The target was a SKP1 component POZ domain-containing protein from Eucalyptus, possibly a single domain of it.

Target sequence: MSSSRKIVLESSDKESFEVEVAVALECQTIKHMIEDDCAGDGIPLPNVSSKILSKIIEFCRKHVDADRERAGSASPAAADDELKAWDAEFIKVDQATLFDLILQII

Starting nanobody, numbered sequentially: QVQLQESGGGLVQAGGSLRLSCAASGTTSSILYMGWYRQAPGKERELVAGILDDGGTRYADSVKSRFTISRDNAKNTVYLQMNSLKPEDTAVYYCAAVLKYDPLQPYWGQGTQVTVSS

Predicted complex (target, then binder):
């Protein structure tokens, strides 16, 4: 029996999000902080609002779930196409939100 | 796989100008975002300017009014016009791109050196 390791992310407006490490590692910025051994007290994201952080987590969780589903799929190419369609829909947000998503993940 | 090739860096005197270019190849997917980042010795990499496929732009405060980002979507190429250069602008400049179908997975260039002398 194994358990997933979890970490806590704290938004700029001081909301806490507990997420599986695998989900957090989909975000390059958070991955760097985990690799720098900053996860002891949780990871503060002082430039990321809770609204934007929840969208980042939604994206990352979707991709982790999709990777797991792909591994068990009879048609991995179809699963990849479905994820691409989801991503295209996910970015249908206003321009300011889109910049925040991109710049806070990079 | 997506490849980004920067060019246009070099040595320039303070007050001078440079134009950086970055061409993306290795994809048929639409490029949602292209941007310029820089890293000076002993500092973290920072955003300089970014541009979306619809033309929306964002700039770091330190370069507003002096730098202009633009892109040519037909060539998958982003440009950075750098005017009124200061010694503080000295850094390695990196190009980044994000594809529409994988919008939170960045691709990076190898960087080009910009050195601004007094």
């Amino acid at each position: 029996m194994s358990s997933s390791r979890k970490i806590v992310l704290e938004s700029s407006d001081k909301e806490s999000f507990e997420v599986e490490v695998a989900v957090a590692l989909e975000c390059q910025t958070i991955k760097h902080m985990i690799e720098d051994d900053c996860a002891g007290d949780g990871i503060p994201l002082p430039n990321v609002s809770s609204k934007i952080l929840s969208k980042i987590i939604e994206f990352c969780r979707k991709h982790v779930d999709a990777d797991r589903e792909r591994a068990g799929s009879a048609s991995p190419a179809a699963a990849d196409d479905e994820l691409k369609a989801w991503d295209a829909e996910f970015i249908k947000v206003d321009q300011a939100t889109l910049f925040d998503l991109i710049l806070q993940i990079i | 796989q997506v490849q980004l090739q920067e060019s246009g860096g070099g040595l320039v005197q303070a007050g001078g100008s440079l134009r950086l270019s970055c061409a993306a190849s290795g994809t048929t997917s639409s490029i949602l975002y292209m941007g310029w980042y820089r890293q000076a010795p002993g500092k973290e990499r920072e955003l300089v300017a970014g541009i979306l496929d619809d033309g929306g732009t964002r700039y770091a405060d330190s370069v507003k009014s002096r730098f202009t980002i633009s892109r040519d979507n037909a060539k998958n190429t982003v440009y950075l016009q750098m005017n009124s250069l200061k010694p503080e602008d000295t850094a390695v400049y990196y190009c980044a791109a994000v594809l529409k179908y994988d919008p939170l997975q960045p691709y990076w260039g190898q960087g080009t050196q910009v050195t601004v002398s007094s």

All structures and binding outcomes described here were computed by a predictive model, not measured.

R58I, in the binder's CDR2, came out ahead in the prediction and became the parent. Arg58 had rested against the target's Phe99 and formed a salt bridge with its Asp100. Ile58 kept only the Phe99 contact, suggesting that a compact hydrophobic side chain suited this aromatic surface well enough to make the charge pair dispensable.

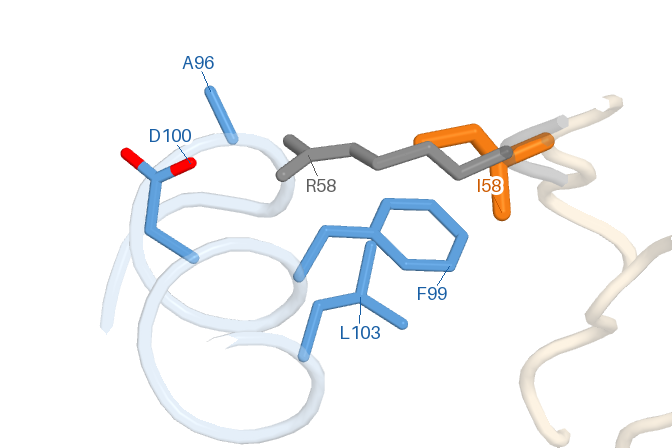
R58I near target Phe99 and Asp100, with the old side chain gray, the new one orange and target residues blue. Throughout, dashed lines are the polar contacts of just the one model drawn; the discussion ignores those that don't recur across predictions.

L52D/G56N, both in CDR2, was predicted to be severely damaging. Leu52 had lain against target Gln95, Leu98 and Phe99, while Gly56 only grazed that patch. The variant could not be placed reliably. Putting a carboxylate against hydrophobic residues was a plausible cause, though Asn56 may have contributed.

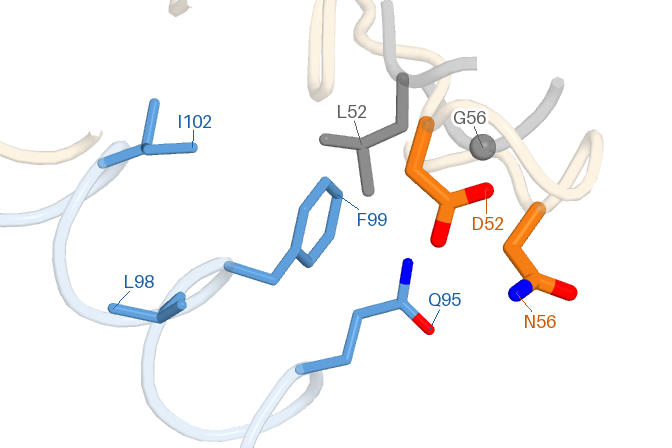
L52D/G56N with target Gln95, Leu98 and Phe99.

D53S/L99P/Y101R ranked far lower than the parent. In CDR3, Tyr101 had leaned on target Lys84, whereas Arg101 merely brushed target Glu26. Ser53 and Pro99 made little or no contact, and binder Asp102 lost its backbone hydrogen bond to target Asp87. The loop may have been disturbed, but no single substitution could be blamed.

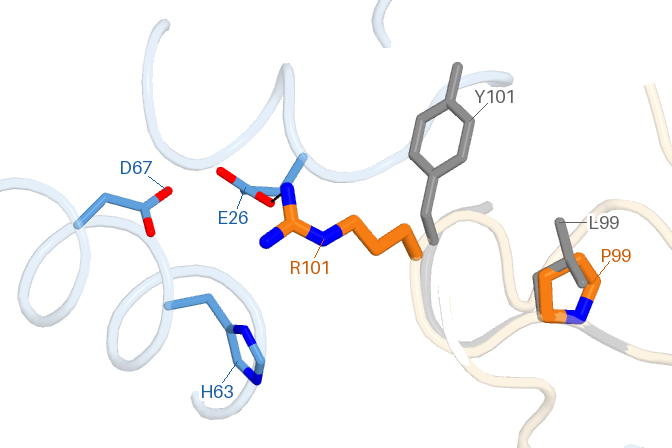
Y101R and L99P with target Glu26, His63 and Asp67, the old binder overlaid on the new pose.

P103L, in CDR3, came out far behind. Leu103 kept the proline's contacts with target Phe59, Phe90 and Ile91 but not Asp87. Its neighbors also suffered: Asp102 lost the backbone bond to target Asp87, and Leu104 left target Ile56 and Leu101. The rigid proline had probably helped position them.

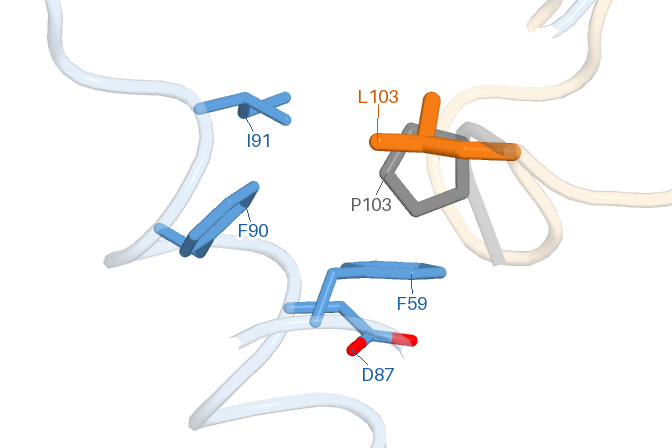
P103L with target Phe59, Asp87, Phe90 and Ile91.

L32M/Y33M/L52V, spanning CDR1 and CDR2, was predicted to be strongly damaging. The original residues had together covered target Ile91, Gln95, Leu98, Phe99 and Ile102. Their replacements reached only Ile91, Leu98 and Phe99, and the binder sat in a different pose. Shape apparently mattered here as well as hydrophobicity.

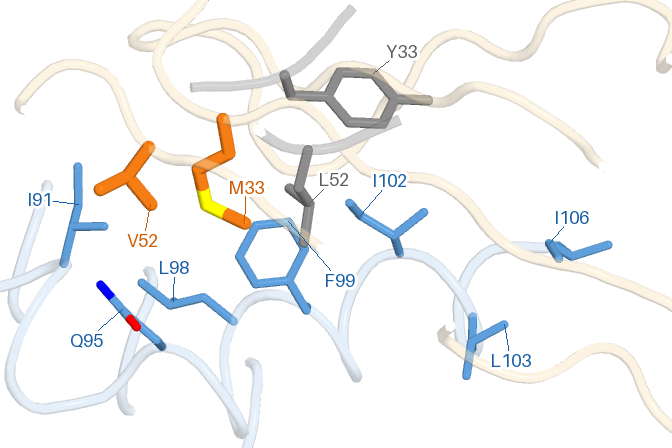
Y33M and L52V with target Ile91, Leu98, Phe99 and Ile102.

V98I/D102R, in CDR3, was predicted to be advantageous and was carried forward. Asp102 had sat close to the like-charged Asp87 of the target. Arg102 kept the backbone bond there and added a salt bridge to target Glu26 and a hydrogen bond to His63. Ile98 settled against target Ile102 and Ile105, where valine had made only glancing contact. Both better charge matching and fuller packing could have helped.

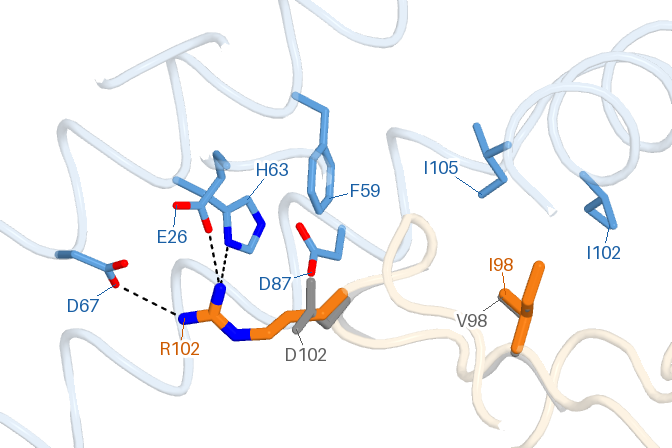
V98I/D102R with target Glu26, His63, Asp87, Ile102 and Ile105.

P103L, repeated on this parent, ranked lower. Leu103 traded target Asp87 for Leu101, but binder Arg102 lost its Glu26 salt bridge, its packing against His63 and its backbone bond to Asp87. The cost again seemed to fall on the neighboring residue.

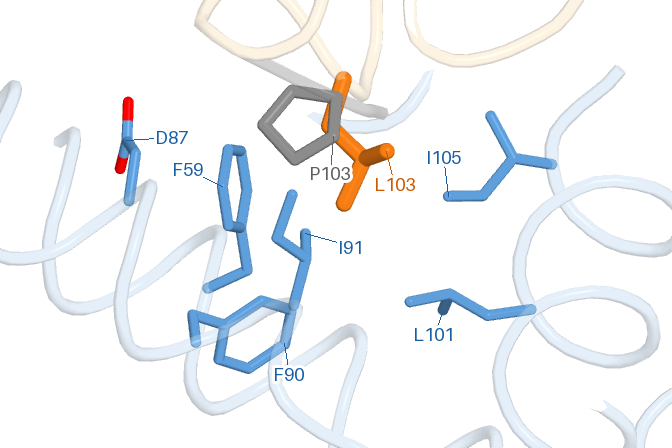
P103L with target Phe59, Phe90, Ile91 and Leu101.

K100S/L104F fell far behind in the prediction. Lys100 had lain along target Ile91, a contact the short serine did not make. Phe104 retained target Ile56, Phe59 and Ile105 but missed Leu101, and the binder's Pro103 and Pro106 also shed contacts. The effects of the two substitutions could not be separated.

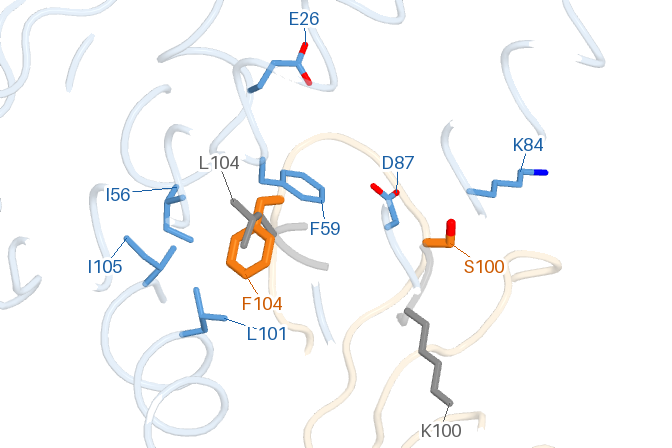
K100S/L104F with target Ile56, Phe59, Asp87 and Ile105.

P103L/L104F was predicted to be damaging. Phe104 kept all of the leucine's partners, added target Cys27 and made a backbone-to-backbone hydrogen bond with Gln28. However, as with P103L alone, binder Arg102 let go of target Glu26, His63 and Asp87, which may have outweighed those gains.

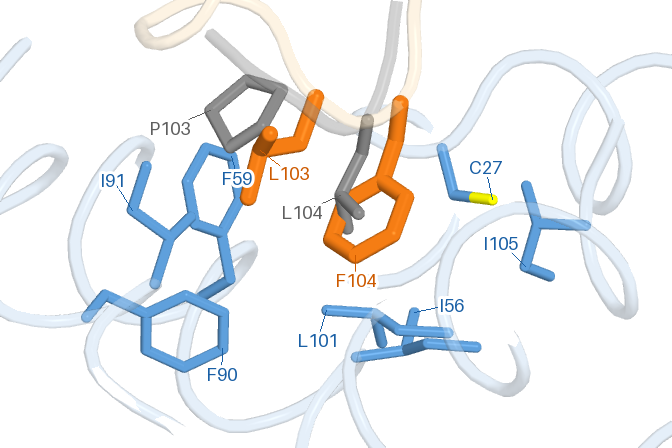
P103L/L104F with target Cys27, Ile56, Phe59 and Leu101.

I98N/P103L/L104F ranked far higher and became the parent. Phe104 nestled among target Cys27, Ile56, Phe59, Phe90, Leu101 and Ile105 and bonded to the Gln28 backbone, while Leu103 touched only Phe59. This time binder Arg102 held its partners, and Gln105 gained a hydrogen bond to the target's Glu26 backbone.

Only I98N distinguished this variant from the preceding one, so it accounted for the reversal in this background. Its own contacts did not explain why, since Asn98 scarcely reached target Ile102 and had left Ile105. It may have let CDR3 settle differently around the larger side chains.

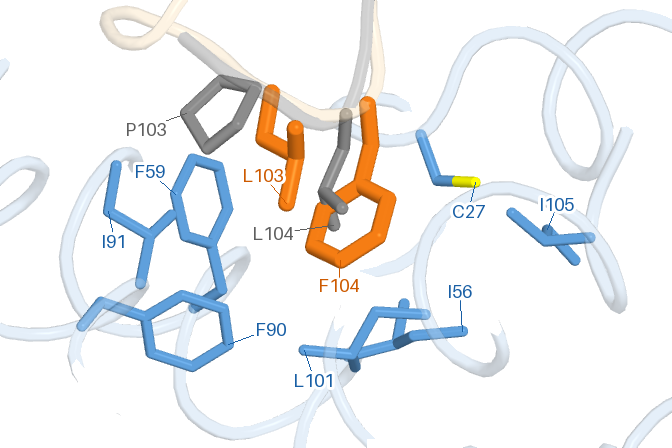
P103L and L104F with target Cys27, Ile56, Phe59, Phe90 and Ile105.

I58V/R102D/P106T came out far behind. Val58 kept the isoleucine's contacts with target Phe99 and Leu103. Asp102 gave up the arginine's salt bridges to target Glu26 and Asp67, and Thr106 touched target Ile106 in place of Gln28. Binder Phe104 also lost its Gln28 bond. Returning a negative charge to an acidic patch was a likely, though unisolated, cause.

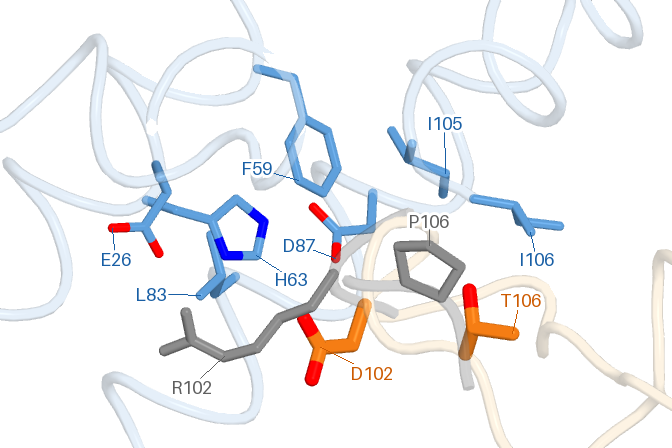
R102D and P106T with target Glu26, His63, Asp87 and Ile106.

Y101W was predicted to be highly damaging. Trp101 met the same target residues as tyrosine, Leu83, Lys84 and Asp87, yet binder Phe104 lost its contact with target Cys27 and its bond to Gln28. The bulkier ring may have shifted the loop without finding new partners.

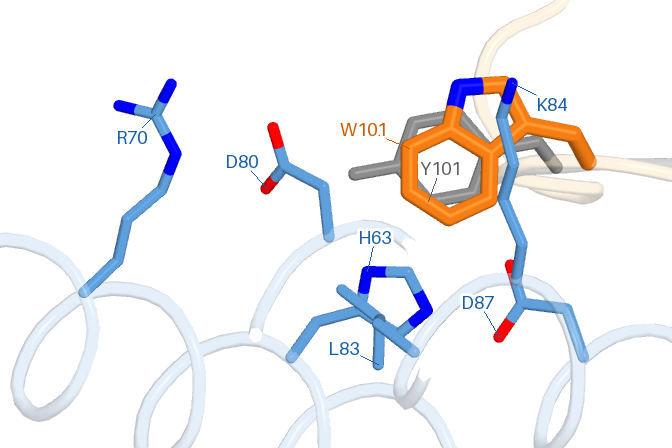
Y101W with target Leu83, Lys84 and Asp87.

L32D/L52M/D54T ranked far lower. Leu32 and Leu52 had shared the target's Leu98, with Ile91, Gln95 and Phe99 around it, while Asp54 was peripheral. No dependable binding pose emerged. As with L52D/G56N, an aspartate had replaced a leucine on this hydrophobic face, although the other substitutions may also have mattered.

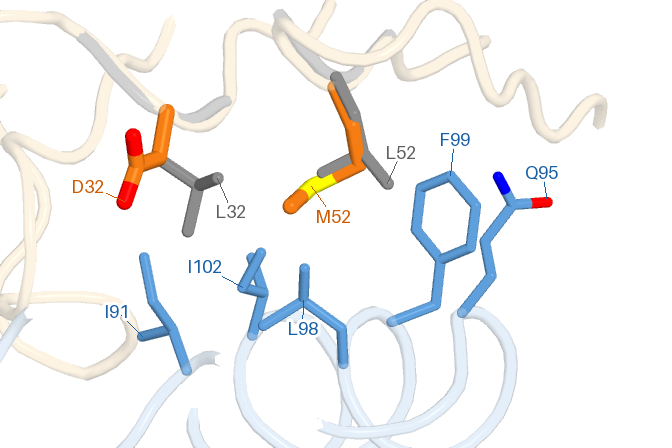
L32D and L52M with target Ile91, Leu98 and Phe99, the variant overlaid on the parent's pose.

F104M/P106Y came out behind. Tyr106 preserved the proline's interactions with target Gln28, added a hydrogen bond to Thr29 and reached Ile105 and Ile106. Met104, however, lost target Phe90, Leu101 and the Gln28 backbone bond. The gains at 106 seemingly did not make up for a less completely filled pocket.

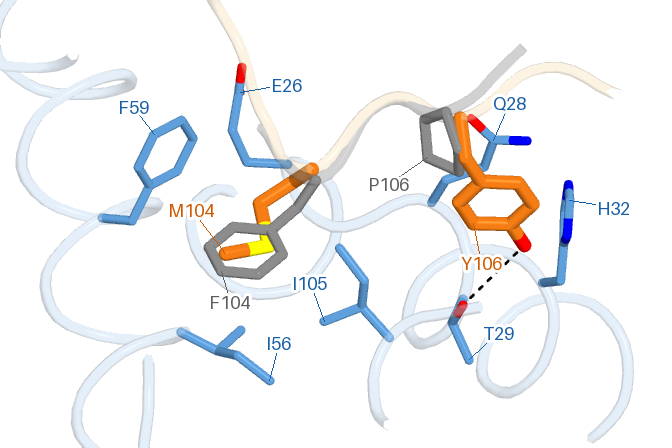
F104M/P106Y with target Gln28, Thr29, Ile56 and Phe59.

G56L ranked lower. Leu56 pressed against target Gln95 and Phe99, which glycine had only skimmed, and binder Asp54 gained a hydrogen bond to Gln95. Over in CDR3, Pro106 lost its hold on target Gln28. Extra bulk in CDR2 may have tilted the binder, or the loop may have needed glycine's flexibility.

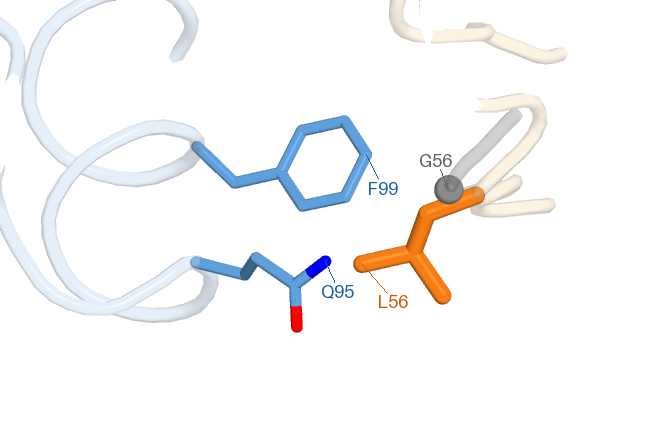
G56L with target Gln95 and Phe99.

K100L/F104L was predicted to be very damaging. Leu100 kept the lysine's contact with target Ile91, but Leu104 gave up target Phe90, Leu101, Ile105 and the Gln28 bond. Binder Arg102 also parted from target Glu26 and His63. This fitted a preference for an aromatic ring at 104 in this loop, though K100L was not tested alone.

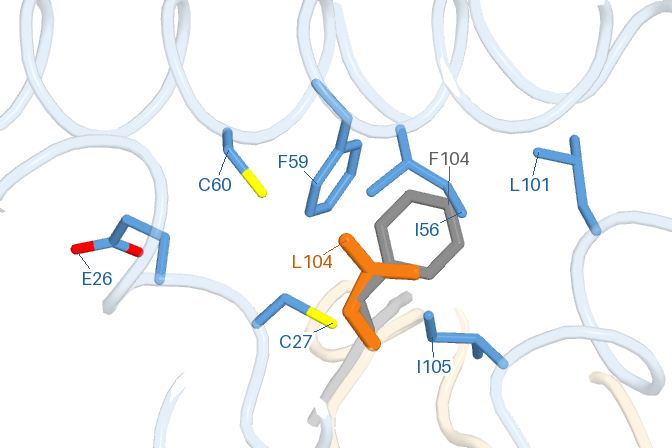
F104L with target Cys27, Ile56, Phe59, Leu101 and Ile105.

The best design was therefore the parent established by I98N/P103L/L104F, which differed from the start by R58I/V98N/D102R/P103L/L104F. It ranked far higher than the starting nanobody, and its interface was predicted with confidence.

Final sequence: QVQLQESGGGLVQAGGSLRLSCAASGTTSSILYMGWYRQAPGKERELVAGILDDGGTIYADSVKSRFTISRDNAKNTVYLQMNSLKPEDTAVYYCAANLKYRLFQPYWGQGTQVTVSS

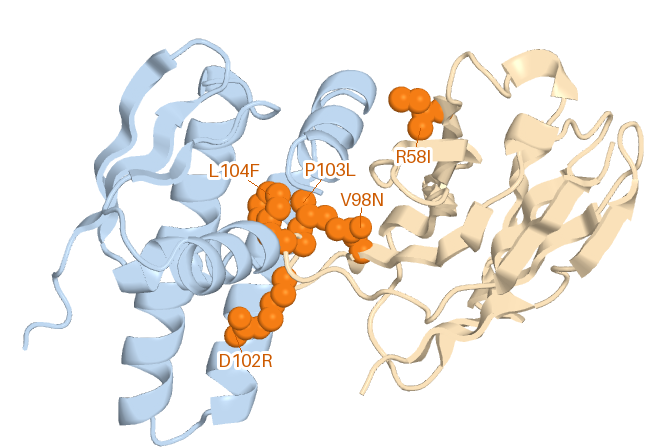
The final complex, with the target pale blue, the binder pale orange and side chains that differ from the start as orange spheres.

The predictions favored a binder that covered two hydrophobic regions of the target and matched an acidic edge. In CDR3, Phe104 filled the pocket around target Ile56, Phe59, Phe90 and Leu101, with backbone bonding to Gln28 at its rim. It was favored only together with Leu103 and the small, polar Asn98; without Asn98, proline was preferred at 103. Position 102 suited a long, positive side chain reaching target Glu26 and Asp67, alongside Tyr101 and Lys100.

On the target helices bearing Ile91, Leu98, Phe99 and Leu103, the predictions favored Leu32, Tyr33, Leu52 and a compact hydrophobic residue at 58, with glycine left at 56. Framework Tyr37, Leu47 and Trp108 completed the cover over target Leu103 and Ile106. The models disfavored added bulk at 56 or 101, as well as combinations that put aspartate at 32, 52 or 102 or removed the ring at 104. Above all, they disfavored local gains that came at the cost of CDR3's hold on target Glu26, Gln28 or Asp87.